# Reading the interface of a minibinder for beta-phosphoglucomutase

The starting design is a 93-residue minibinder modelled against helices and loops of beta-phosphoglucomutase.

Target sequence: MIKGLLFDLDGVIVDTAKYHYYAWKQIADELSIEFTLQDNERLKGVSRARSFQIILELGGRTMSEAEQEEYCEKKNQIYLDYINKMTEDEILPGVKPFLTDAKNKGYRIALGSASQNAQSILTLTNLKDYFDVIVDGKTVSAAKPNPEVFIKGANELGLKNEECIVFEDSVSGIEAAHHANMLAVGIGAEKDLPMADMHLDGFCLVTIEKIIGELK

Starting design: MIKVFLLVEEIAGEKFYWVALEVNGKVIAASVSEKKMKELFEKAKKGELKIEDYEGLAFVDGLKVDMLQKLKEGKLKLQPNSEPQKEFLELLK

Modelled complex:
């Protein structure tokens, strides 16, 4: 019997991917390097340091390691400036009613995010009280597809792994759920997330009963 | 002419608001704040809705089955000054 719902943050609860692009675009403009939305596709799932190396490659540029670290920190600060302006308007549609319904029905709810900013984002969007447990980048030692984030979420909820399902929008996140012996609901198209146990476009007018019915 | 349907969903005593539009035989919907719902409702009453009034809303497709079920269960309701419920139900079929 499913009793716990474990959510990724980005692309599931809120959309923050655009702010990564805006921050890198600003860095690239400062360096007179052309950086497009298509170029940004190469940065998805890639570390900050490797992302900047890709940008330098686009511009045919080289820099010392110390200079690269300075630009990476500058990018991070630009990103944080965007994050610090977040409001409830950044919540993905359908998320609030879905979480309200799940809590009313007695489900335990946890966040499982690699972000060190998860607490701030939930505070700024007024979502913090929906989550019984928040596991973030400050409390985990290994990144997805390592299952640590979701195992820790289940443990802190006081639930068995098999009593939990994961909501994720990434291949590595779904793999993390499966490594934890949890079913995963993919937020996105089957062609992009073929390993998920079912798929949703989002939470608009979705009920937990529909999800549990489709997972069986 | 774009037909506008203003909807409320009640969950655990809390109200959540939706705007549904009919566009070329398709129904698309967005969630809105209570404030935005009141603004859209007042403009709809006066026939003053413009494309700019929908700016920034995240419209989604594919909700027909879920909407129809929630309407039948009474968990989703059309606002009284919205387009007629009979018309909306036909669009969801």

Binder strand residues I11 and F16 rest on the target helix around P97 and T100. Binder W18, V60, L63, M67 and K70 gather around target loop residues C204 and L205. Below, residues belong to the binder unless marked as the target's. All structures and outcomes come from computation, with nothing measured in an experiment.

## Design 1: F16Y/L63I/K70R

Problem. F16 lies against target K96, P97 and T100, loop residue L63 against target C204 and L205, and helical K70 against target L205. How do three conservative substitutions fare?

Solution. They are predicted to weaken binding greatly. The model cannot place the binder reliably, and no one substitution can be blamed.

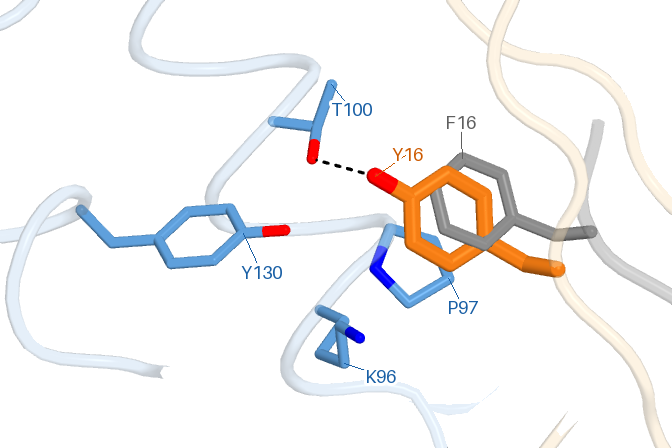
F16Y beside target K96, P97, T100 and Y130, with the old side chain gray, the new orange and target residues blue. Throughout, dashed lines are the polar contacts of just the one model drawn; the description keeps to bonds found in a majority of the models.

## Design 2: I11N/W18Y/A58V

Problem. I11 meets target P97, T100 and D101, strand residue W18 meets target G94, C204 and L205, and loop residue A58 meets target P93. What follows from replacing them?

Solution. The set is predicted to be strongly deleterious, leaving the complex uncertain. Lost nonpolar surface at positions 11 and 18 may contribute.

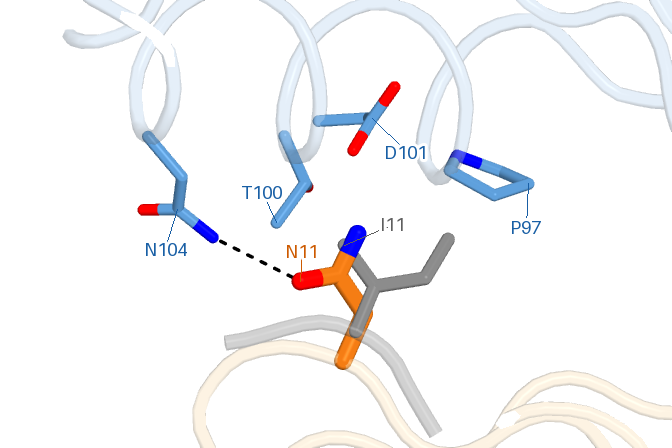
I11N near target P97, T100, D101 and N104.

## Design 3: A12L/K70R

Problem. Loop residue A12 touches target N104, and K70 touches target L205. What happens when both grow?

Solution. Predicted binding weakens sharply. No dependable contacts emerge to explain this or separate the substitutions.

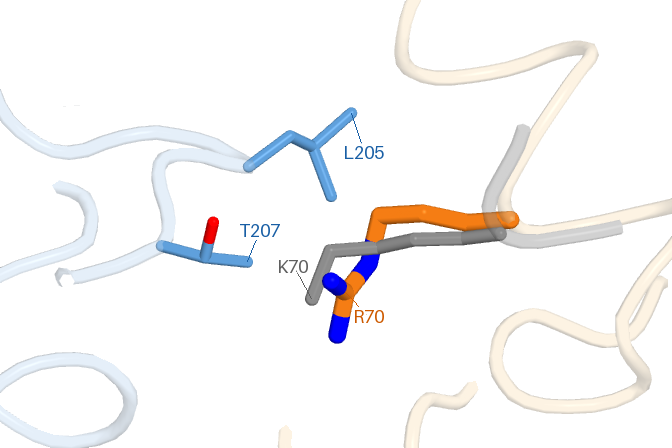
K70R near target L205 and T207.

## Design 4: A58K/D61A/G62I

Problem. In one loop, A58 contacts target P93, while D61 and G62 have no consistent partner. How does the altered loop fare?

Solution. It is predicted to be beneficial, and all three substitutions carry forward. K58 keeps target P93 and forms a salt bridge with target D15, despite the like charge of target K18 nearby. A61 grazes target D201, and I62 covers target C204 and L205. Charge pairing and nonpolar burial may both help.

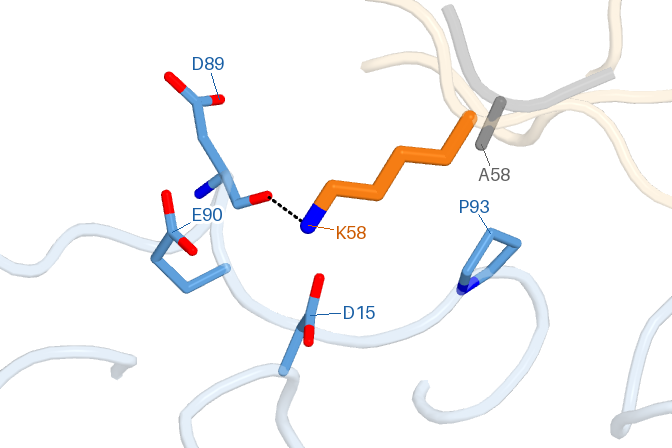
A58K near target D15, D89, E90 and P93.

## Design 5: I11M/D66N

Problem. I11 rests on target P97, T100 and D101, and helical D66 forms a salt bridge with target K210. What do methionine and asparagine do here?

Solution. Against design 4, the best design so far, they are predicted to be highly deleterious. Placement becomes unreliable, perhaps through losing isoleucine's branched shape, the charge pair, or both.

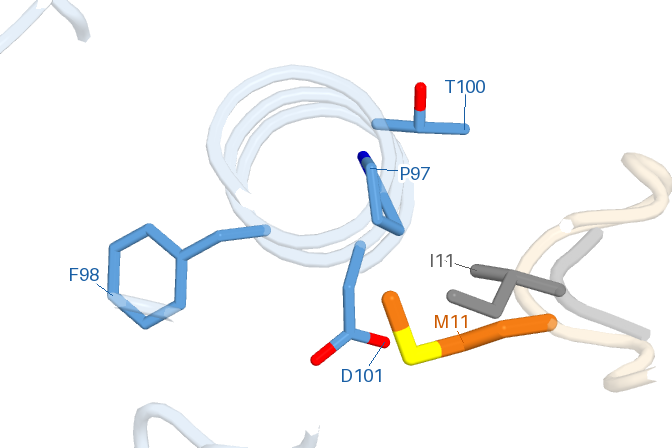
I11M, overlaid on the earlier pose, near target P97, F98, T100 and D101.

## Design 6: F16L/S31F

Problem. F16 covers target K96, P97 and T100, while strand residue S31 brushes target P93 and G94. What comes of removing one ring and adding another?

Solution. Binding is predicted to weaken greatly, with no trustworthy arrangement. Leucine may cover the helix less well, or F31 may crowd the target loop.

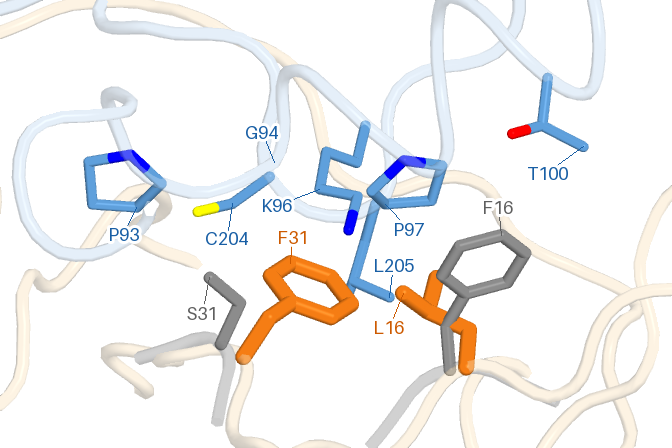
F16L/S31F, overlaid on the earlier pose, near target P93, G94, K96, P97 and T100.

## Design 7: I11G

Problem. I11 sits against target P97, T100 and D101. What happens without its side chain?

Solution. This substitution alone is predicted to be strongly deleterious, and the pose becomes doubtful. Glycine removes nonpolar contact and favors strands poorly, either of which could explain the loss.

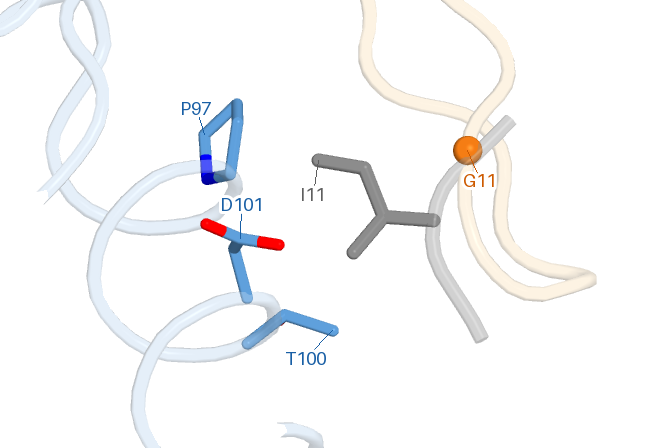
I11G near target P97, T100 and D101.

## Design 8: K70V

Problem. K70 leans on target L205 from the binder's second helix. How does valine compare?

Solution. It is predicted to weaken binding, and its contacts are uncertain. Lysine's long hydrocarbon stem may reach a leucine that valine cannot, and valine also suits helices less well.

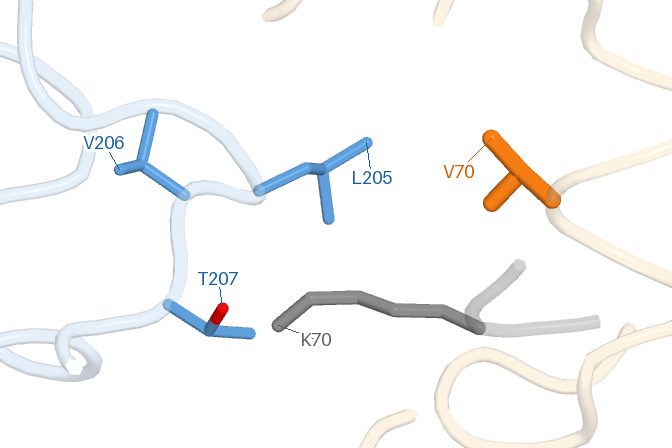
K70V, overlaid on the earlier pose, near target L205, V206 and T207.

## Design 9: E14Y

Problem. Strand residue E14 only skims target T100. What does an aromatic side chain do here?

Solution. Tyrosine is predicted to be highly deleterious, yielding no reliable complex. The glutamate's faint contact does not explain so large an effect.

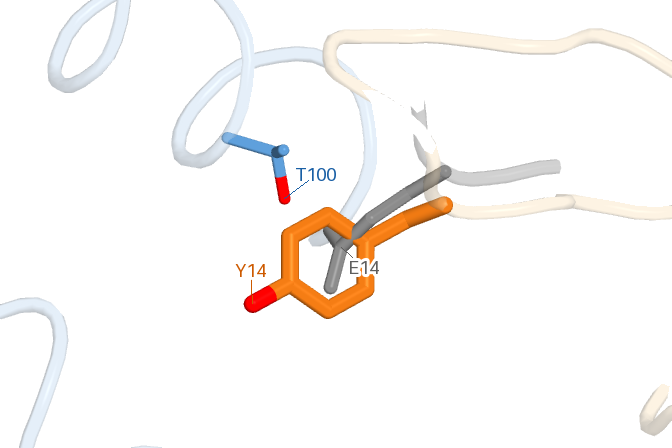
E14Y near target T100.

## Design 10: F16Y/A61T/L76F

Problem. F16 contacts target K96, P97 and T100, A61 grazes target D201, and strand residue L76 meets target L205. What if each is enlarged?

Solution. Predicted binding weakens steeply, and the binder's position is unresolved. Both designs containing F16Y fare badly, hinting that its hydroxyl fits poorly, but neither isolates it.

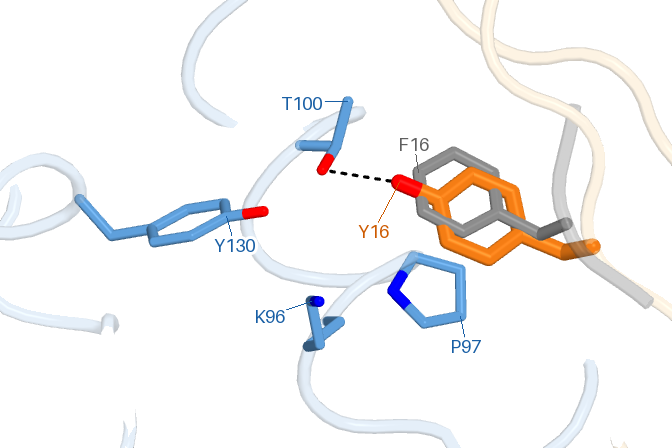
F16Y near target K96, P97, T100 and Y130.

## Design 11: W18E/A29Y/L76V

Problem. W18 spans target G94, P97, C204 and L205, strand residue A29 lightly touches target C204, and L76 adjoins target L205. How do their replacements fare?

Solution. Together they are predicted to be strongly deleterious, with no convincing placement. Swapping a broad ring for a charge beside a nonpolar patch is a plausible cause, though the other substitutions may contribute.

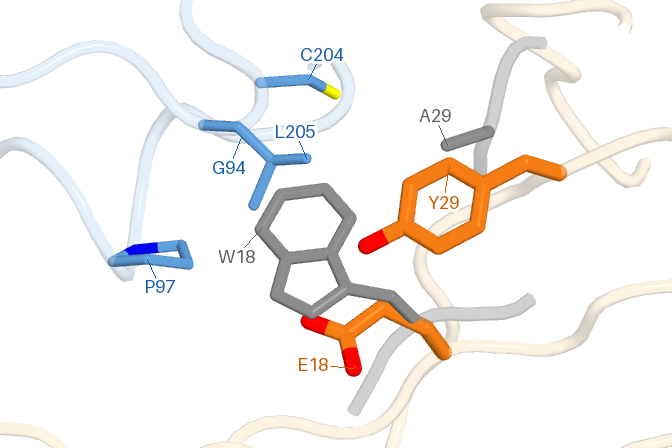
W18E/A29Y near target G94, P97, C204 and L205.

## Design 12: I62Y/L63Q

Problem. I62 covers target C204 and L205, while L63 now just brushes target K210. What do more polar side chains do in this loop?

Solution. The pair is predicted to weaken binding. The new contacts are unclear, but tyrosine may fit poorly where the smaller isoleucine sits.

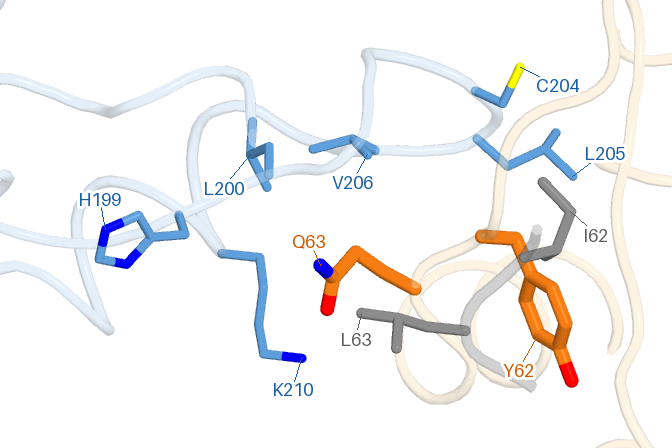
I62Y/L63Q near target C204, L205, V206 and K210.

## Design 13: E9Y/K58W/M67W

Problem. Strand residue E9 skims target P97 and L205, K58 contacts target D15 and P93, and helical M67 meets target L205. What is the effect of three aromatics?

Solution. The predicted effect is severely deleterious, and the model settles on no clear pose. Crowding or the lost salt bridge could be responsible.

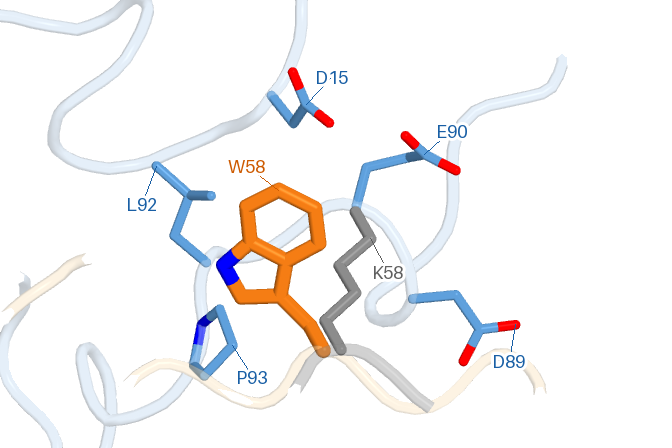
K58W, overlaid on the earlier pose, near target D15, L92 and P93.

## Design 14: V60L

Problem. Loop residue V60 lies against target P93 and C204. What does one more carbon do?

Solution. Leucine is predicted to strengthen binding greatly and joins the best design so far. It keeps both contacts and adds target D201 and G202, suggesting that it fills space valine leaves open.

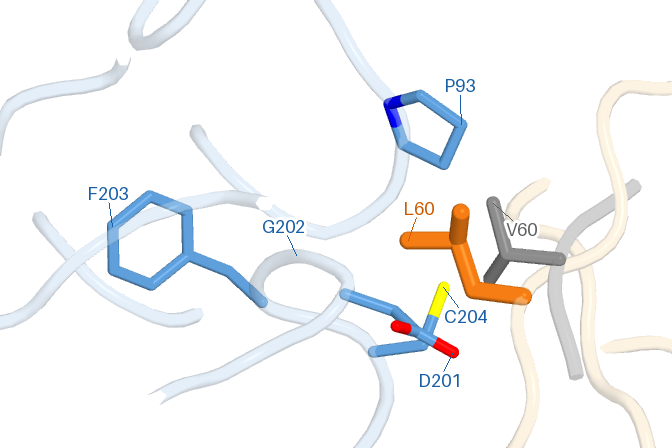
V60L near target P93, D201, G202, F203 and C204.

## Design 15: K58E

Problem. K58 touches target P93 and pairs with target D15, but also lies near the positive target K18. What does reversing its charge do?

Solution. The reversal is predicted to be deleterious. E58 retains target P93 but puts a negative charge near target D15, which apparently matters more here than target K18.

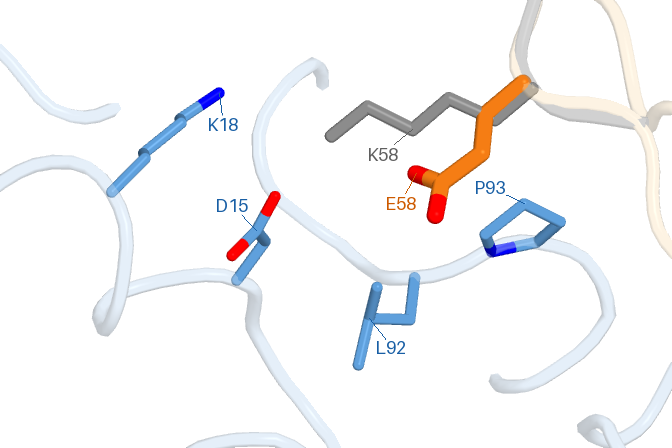
K58E near target D15, K18, L92 and P93.

## Design 16: L63N

Problem. L63 makes only glancing contact with target K210. How does a small amide compare?

Solution. Asparagine is predicted to be neutral and is not carried forward. It makes the same light contact, so this side chain probably contributes little. That points tentatively to I62Y as the trouble in design 12.

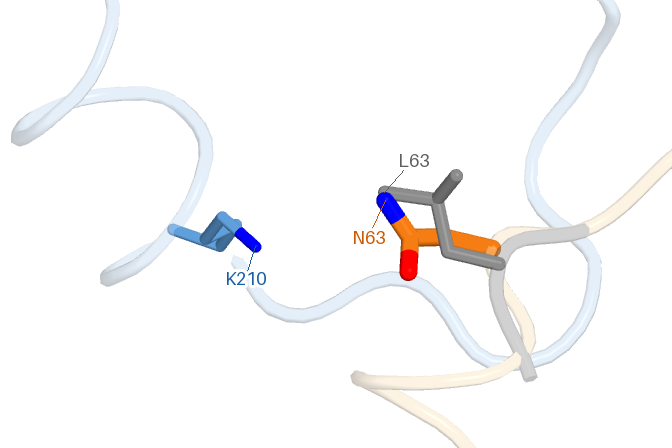
L63N near target K210.

## Design 17: A12F/A30S

Problem. A12 touches target N104, and strand residue A30 grazes target C204. What comes of adding a ring and a hydroxyl?

Solution. The pair is predicted to be beneficial and is kept. F12 lies along target D101, N104 and K105, and S30 brushes target P93 and C204. K58 gains target L92 and is no longer close to target K18. The ring's wider coverage of the helix is a plausible reason, though neither substitution is tested alone.

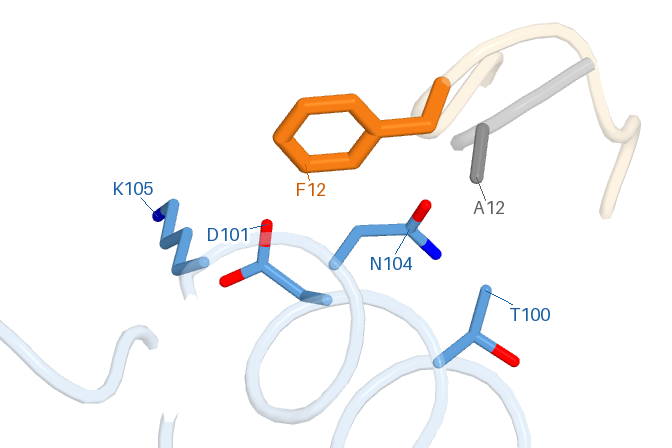
A12F near target T100, D101, N104 and K105.

## What this target wants from a binder

The best design overall is design 17, carrying A12F/A30S/A58K/V60L/D61A/G62I. Its interface is confidently modelled, and it is predicted to bind far better than the start.

Final design: MIKVFLLVEEIFGEKFYWVALEVNGKVIASSVSEKKMKELFEKAKKGELKIEDYEGLKFLAILKVDMLQKLKEGKLKLQPNSEPQKEFLELLK

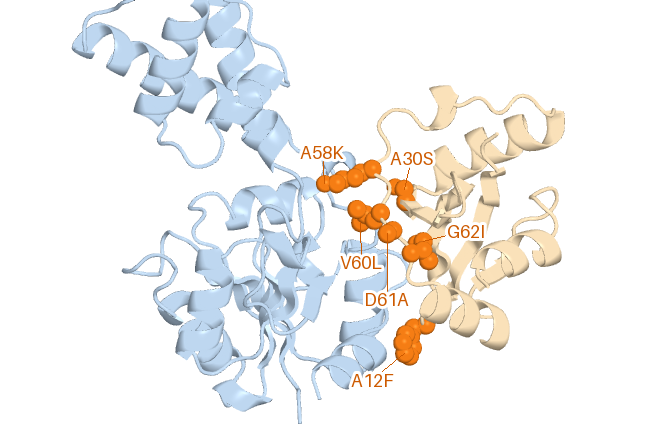
The final complex, with the target pale blue, the binder pale orange and side chains differing from the start as orange spheres.

The predictions favor nonpolar coverage of two neighboring surfaces. On the target helix from K96 to K105, they favor branched I11 and aromatic F12 and F16. Around target C204 and L205, they favor broad W18, aliphatic L60, I62 and L76, and the long side chains of M67 and K70. Single substitutions support I11, L60 and K70, while the rest are inferred from contacts and combined changes.

Polar contacts complete the modelled interface. D66 pairs with target K210, S31 hydrogen bonds to the backbone of target G94, and the A61 backbone hydrogen bonds to target D201. Position 58, against target L92 and P93, favors lysine over glutamate, while position 63 tolerates asparagine.

The predictions argue against stripping position 11, shortening position 70 to valine, or placing an acid near target D15. They also discourage indiscriminate bulk, since tyrosine at position 14 is costly by itself. The clearest case for extra size is leucine at position 60, which keeps the existing contacts and reaches adjacent target surface.